Interviewer: The target is a DUF3194 domain-containing protein from Thermoprotei.

Target sequence: MDKRVREIGIKLEELDLDKLSAILEKVEREISNYLKEKIPRKAEYDLVLCIDRNDKITLYIDLRIIGIYDDIINYDRIVGDAINVARKAFEREIRKYRKDKGFPIRS

Starting nanobody, numbered sequentially along the chain: EVQLVESGGGLVQPGGSLRLSCAASGRITSNLIVAWFRQAPGQEREFVAGIRWSDGSTLYADSVRGRFTNSRDNSKNTLYLQMNSLRAEDTAVYYCAAGLGTRYAISRLDRFGKYWGQGTLVTVSS

In silico complex, binder last:
């Protein structure tokens, strides 16, 4: 690897509060759009998204769907898929600051 | 990049009122959430009340609902906690915390909050 970066994995100096806020906004928009497509219009959801920043940057996701037609719609699967949408969006946005390596998330 | 300074704590009698301030400095973004937590001696830190900065939406712990009111002043970047009908069990150090998240993340700032103040002591005693 022909690399001149002193620390590898995360460019923490480039991820200030404004950039993390923009990332969170994109992640929230993508998971919200996915849910609007997959659940009935009258269904509601509680979405918890947090960014934890220590020696690495972690997206915390907690999603609960409060819906109708529980006996027809598998909300557990939709929750899992929606969380994956959020995870993929987060990884894509974070990767813009880690040109050489992926950055895993936790939920 | 965000600094929080609490003020307004003190000694007050049961039934009295206090107003706490949390002055935020640095960069305030639309996804900033800010909350009050409190900790009494020998107890775990607990969520009290909080707000999402962009839209002013609030959450309250059940123990303070109806007695405490959050508000904000955007021109001063300050979160206020108006505490009325104070009780002895409200005695605690009150902390202001901030982080990035959605509205329902406000009560989770004790785990995920990046920015914390130093705390202000509230004593409710006769």
């Amino acid at each position: 690897m022909d690399k001149r970066v002193r620390e590898i994995g995360i460019k923490l100096e480039e991820l200030d509060l404004d950039k993390l806020s923009a990332i969170l906004e994109k992640v929230e928009r993508e998971i919200s759009n996915y849910l609007k497509e997959k659940i009935p219009r009258k269904a509601e959801y509680d979405l918890v998204l947090c960014i934890d920043r220590n020696d690495k940057i972690t997206l915390y996701i907690d999603l609960r769907i409060i819906g109708i037609y529980d006996d027809i719609i598998n909300y557990d699967r939709i929750v899992g898929d929606a969380i994956n949408v959020a995870r993929k969006a987060f990884e894509r946005e974070i990767r813009k600051y880690r040109k050489d390596k992926g950055f895993p998330i936790r939920s | 990049e965000v600094q929080l300074v609490e003020s307004g704590g003190g000694l007050v009698q049961p039934g009295g009122s206090l107003r706490l301030s949390c002055a935020a400095s640095g960069r305030i973004t639309s996804n900033l959430i800010v909350a009050w937590f409190r900790q009494a001696p020998g107890q775990e830190r607990e969520f009290v009340a909080g707000i999402r900065w962009s839209d002013g939406s609030t959450l309250y712990a059940d123990s303070v609902r109806g007695r405490f009111t959050n508000s904000r002043d955007n021109s001063k970047n300050t979160l206020y906690l108006q505490m009325n009908s104070l009780r002895a069990e409200d005695t605690a150090v009150y902390y202001c915390a901030a982080g990035l998240g959605t509205r329902y993340a406000i009560s989770r700032l004790d785990r995920f909050g990046k920015y914390w103040g130093q705390g202000t002591l509230v004593t409710v005693s006769s």

Designer: All structures and effects here come from computation, not from experiment.

Interviewer: What do L100M and A105W do in the binder's CDR3?

Designer: The variant comes out behind in the prediction, with no reliable placement on the target. L100 lies against the target's L17 and L20 and shares a backbone hydrogen bond with I51. A105 only grazes the target's V48, L49 and C50, so tryptophan may lack room, though either substitution could be responsible.

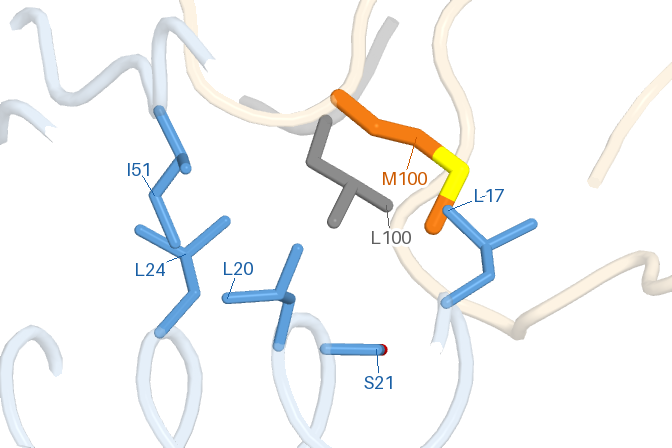
L100M, overlaid on the earlier pose near the target's L17, L20 and I51, with the old side chain gray, the new one orange and target residues blue. In every panel, a dashed line is a polar contact in that particular model; the text follows the consensus of the predictions, so the two can differ.

Interviewer: And T102Y with Y115V?

Designer: It ranks lower, again without a dependable pose. T102 hydrogen-bonds to the backbone of the target's L47 and L49, where tyrosine is probably too bulky to do the same. Valine also shortens Y115, which skims the target's L17.

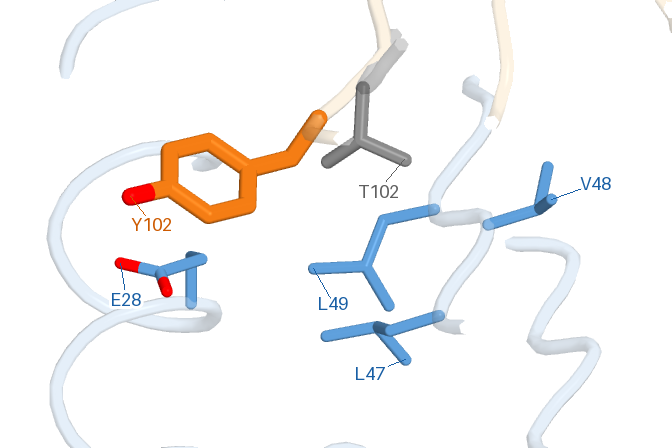
T102Y beside the target's E28, L47 and L49.

Interviewer: What about G101F and F112Y?

Designer: The predicted effect is negative, and the placement is uncertain. G101 lies near the target's L24, L49 and C50, where a ring may not fit. F112 rests against the target's C50 and Y60, and the added hydroxyl cannot be judged separately.

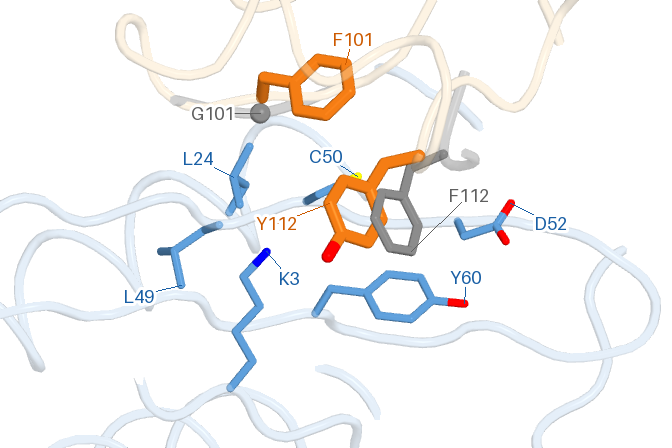
F112Y and G101F with the target's L24, L49, C50 and Y60.

Interviewer: How does R52K, in CDR2, fare with T102V?

Designer: It comes out behind, with no trustworthy pose. The binder's R52 forms a salt bridge with the target's E28, and lysine keeps the charge. Valine resembles threonine in shape but lacks its hydroxyl, so lost hydrogen bonding to the target's backbone is a plausible cause.

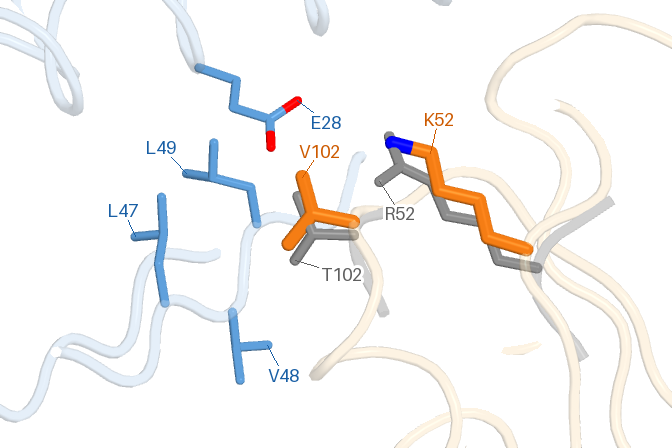
T102V and R52K with the target's E28, L47 and L49.

Interviewer: Next is N31Q, in CDR1, with R108Y.

Designer: This variant ranks higher and becomes the incumbent. N31 hydrogen-bonds to the target's S21; glutamine keeps a bond through its backbone and reaches L24 and E25, while the binder's S30 gains a bond to S21. Y108 gives up arginine's salt bridge with the target's D62 and hydrogen bond to Y60, and lies against V48 and Y60 instead. Both substitutions add packing, which may explain the gain.

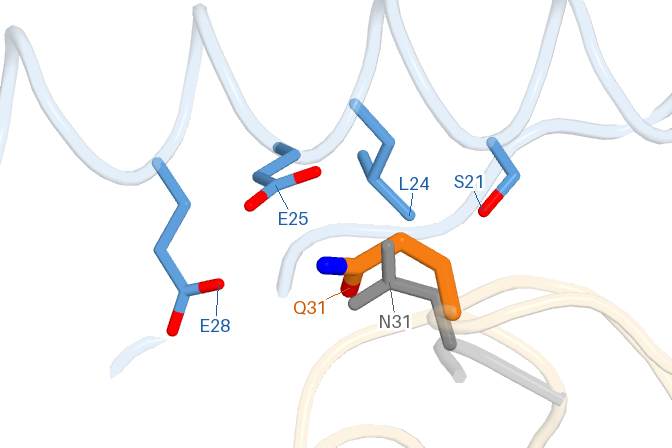
N31Q beside the target's S21, L24 and E25.

Interviewer: What happens when S30N and T102N are added?

Designer: The predicted effect is positive, so both are kept. Position 30 moves its hydrogen bond from the target's S21 to E25. N102 preserves threonine's bonds to the backbone of the target's L47 and L49 and adds one to E28, which suits an amide. The binder's Y104 shifts from the target's D46 onto L47 and V48, although R52 loses its bridge to E28.

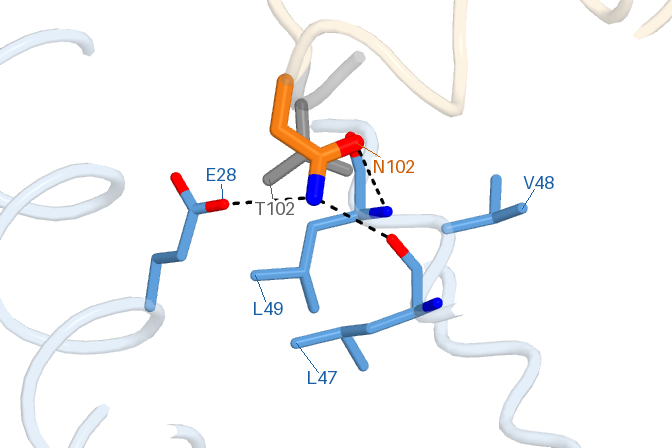
T102N with the target's E28, L47 and L49.

Interviewer: And Q31S with K114L, in CDR3?

Designer: The pair comes out ahead and joins the incumbent. S31 trades glutamine's wider reach for extra hydrogen bonding to the target's S21. L114 stays against the target's R53 but loses lysine's bonds to that backbone and to N54. Removing a positive charge beside an arginine may help. So may the binder's new packing, with A105 against the target's C50 and F112 against D52, though L100 loses contact with L17.

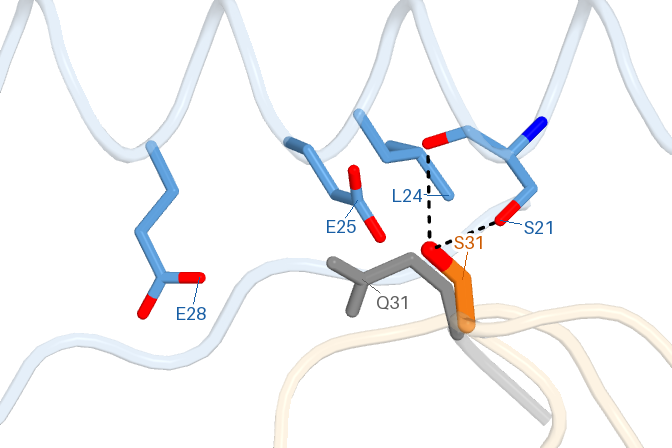
Q31S beside the target's S21, L24 and E25.

Interviewer: What about T29V in CDR1 and L109P in CDR3?

Designer: It ranks far lower. V29 keeps threonine's contacts with the target's L17 and D18 and adds S21, while position 109 has no lasting contact either way. However, the binder's Y104, Y108 and F112 lose packing against the target's V48, Y60 and D52, respectively. Proline restricts the backbone and may distort the loop.

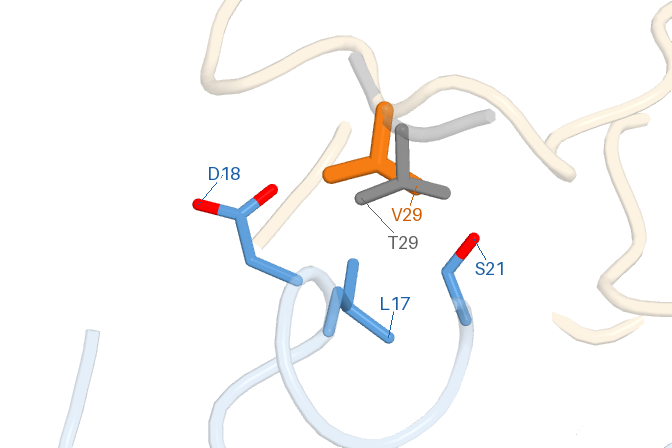
T29V with the target's L17, D18 and S21.

Interviewer: How do N102I and Y115W compare?

Designer: They come out far behind. I102 keeps its packing and main-chain bond with the target's L49, but loses asparagine's side-chain bonds to E28 and the target's backbone. W115 meets the target's L17 more fully than tyrosine does, while Y104 slips off V48. The missing polar group at 102 is the likelier cause.

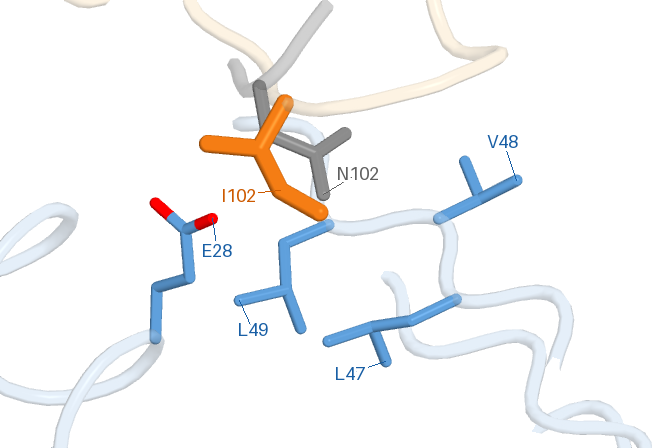
N102I beside the target's E28, L47 and L49.

Interviewer: And Y108E with F112V?

Designer: The predicted effect is negative. In the incumbent, Y108 covers the target's V48 and Y60 and now hydrogen-bonds to D62. Glutamate only brushes V48 and brings a like charge toward D62. V112 retains the target's C50 and D52 but no longer reaches Y60. The binder's R111 gains contact with Y60 and a salt bridge to D52, apparently too little to replace the rings.

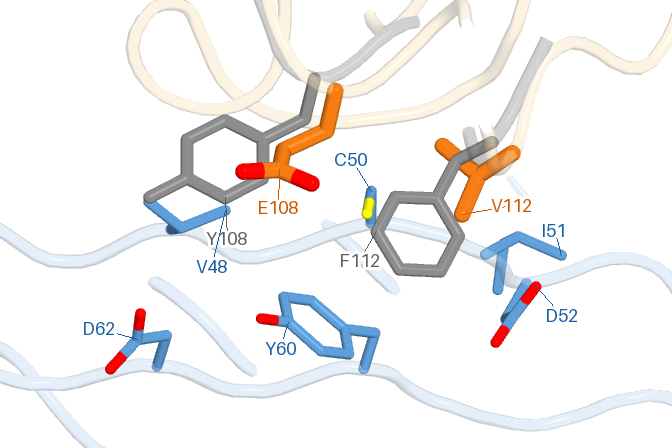
F112V and Y108E with the target's V48, C50, D52, Y60 and D62.

Interviewer: What do A105M and Y108F do?

Designer: This variant ranks lower. Methionine touches the target's C50, as alanine already does. F108 keeps the target's V48 and Y60 and adds C50, but cannot hydrogen-bond to D62, and the binder's S31 loses its bond to the backbone of S21. Tyrosine's hydroxyl may matter, though the larger residue at 105 could also be costly.

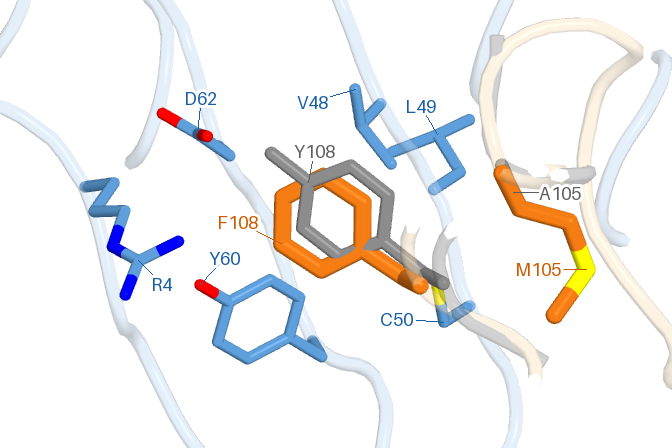
Y108F and A105M with the target's V48, C50, Y60 and D62.

Interviewer: Next come I28S in CDR1 and D110G in CDR3.

Designer: They come out ahead, giving a new incumbent. Neither original residue holds a steady contact; afterward, S28 only grazes the target's L17 and G110 still has none. The effect therefore looks indirect, as CDR1 rearranges. Its R27 swaps a salt bridge with the target's D18 for a bond to the backbone of L15, S31 turns from S21 to D18, and L32 replaces T29 against L17.

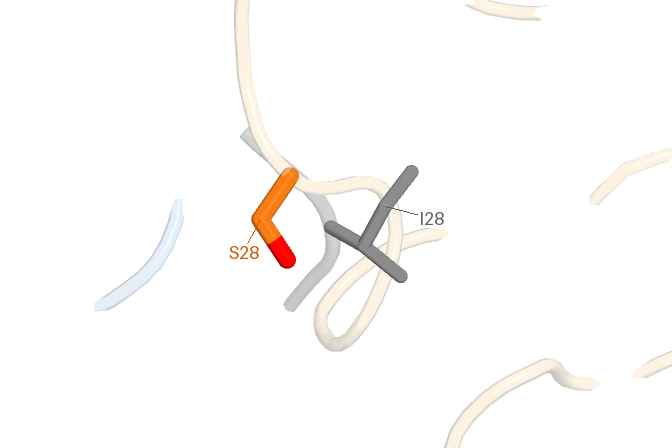
I28S, with no target residue close enough to draw.

Interviewer: What about N102F with Y104I?

Designer: It ranks far lower and has no credible pose. Phenylalanine cannot supply N102's side-chain hydrogen bonds and may crowd the site, while isoleucine removes the ring lying against the target's L47 and V48.

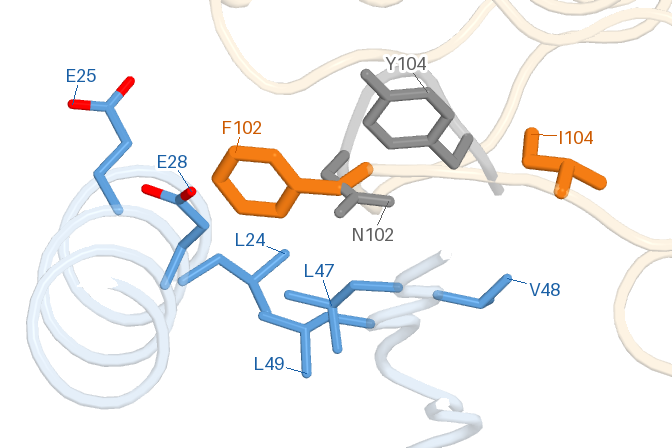
N102F and Y104I with the target's E28, L47, V48 and L49.

Interviewer: And S31F with Y108D?

Designer: The predicted effect is strongly negative, with the placement unresolved. Phenylalanine removes the hydroxyl that bonds to the target's D18. Aspartate removes the ring covering the target's V48 and Y60 and may be repelled by D62. Either could account for the result.

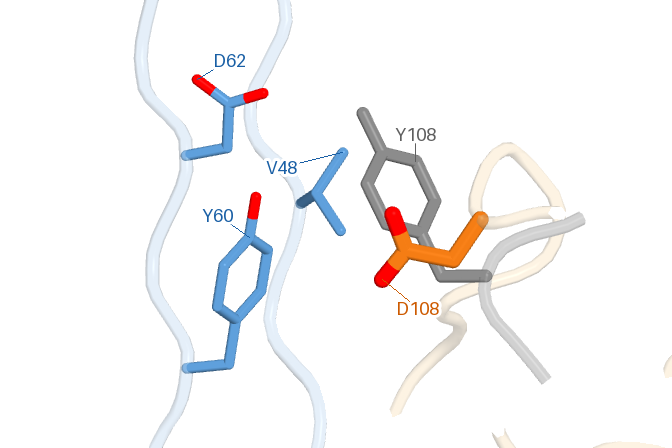
Y108D, overlaid on the earlier pose near the target's V48, Y60 and D62.

Interviewer: How does N102S fare with Y108R, which restores the starting arginine?

Designer: It comes out far behind. S102 still bonds to the backbone of the target's L47 and L49, but loses E28 and V48, suggesting that polarity alone is insufficient. R108 regains its salt bridge with the target's D62 and bonds to Y60 without tyrosine's packing there. The binder's R52 switches its bridge from E25 to E28, and R27 and L32 lose their contacts with the target's L15 and L17, respectively.

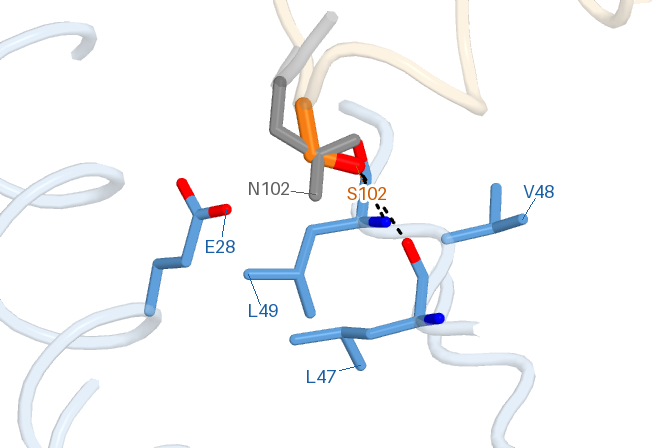
N102S beside the target's E28, L47 and L49.

Interviewer: What about R103L and I106L in CDR3?

Designer: The variant ranks about level, so the incumbent stays. Neither position contacts the target consistently, before or after. The binder's R52 loses its bridge to the target's E25, and Y104 leaves L47 and V48; the contacts do not explain why this costs so little.

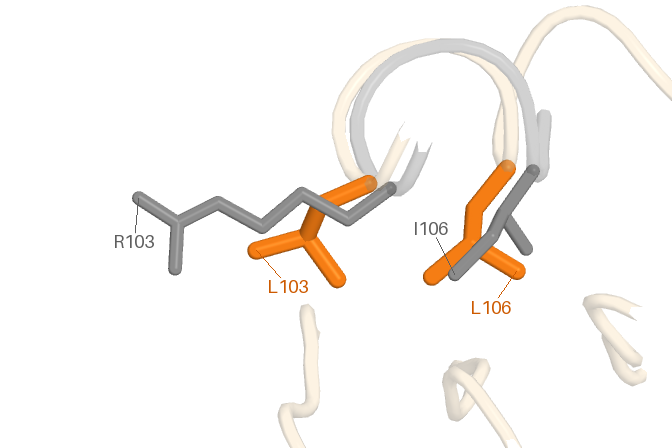
R103L and I106L, with no target residue close enough to draw.

Interviewer: Which design is best overall?

Designer: The one carrying I28S, S30N, N31S, T102N, R108Y, D110G and K114L. It ranks far higher than the start, with a confidently predicted interface.

Final sequence: EVQLVESGGGLVQPGGSLRLSCAASGRSTNSLIVAWFRQAPGQEREFVAGIRWSDGSTLYADSVRGRFTNSRDNSKNTLYLQMNSLRAEDTAVYYCAAGLGNRYAISYLGRFGLYWGQGTLVTVSS

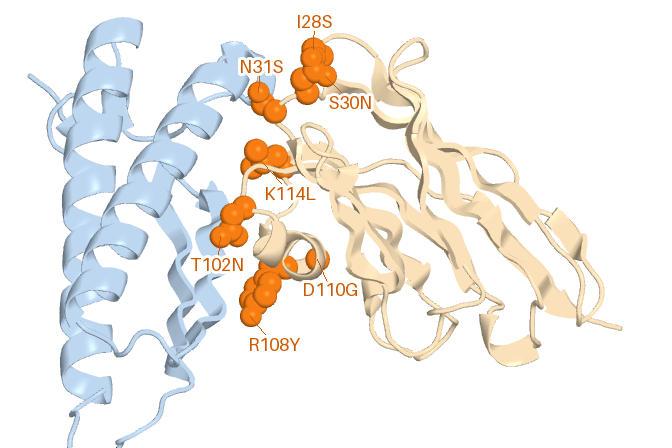
The final complex, with the target pale blue, the binder pale orange and side chains that differ from the start as orange spheres.

Interviewer: What does this target want from a binder?

Designer: The predictions favor a CDR3 that pairs its backbone with the target's strand at L49 and I51, with leucine at 100 against the target's L17 and L20. At 102 they favor asparagine, which bonds to both that strand and the target's E28. Aromatic residues suit the strand surface: the binder's Y108 covers V48 and Y60 while bonding to D62, and F112 covers C50, D52 and Y60. On the helical side, a small polar residue at 31 meets the target's D18, and the binder's L32 meets L17.

Variants rank lower with hydrophobic or aromatic residues or serine at 102, acids at 108, bulk at 101 or 105, or proline at 109. Since every substitution comes with a partner, these preferences remain inferences.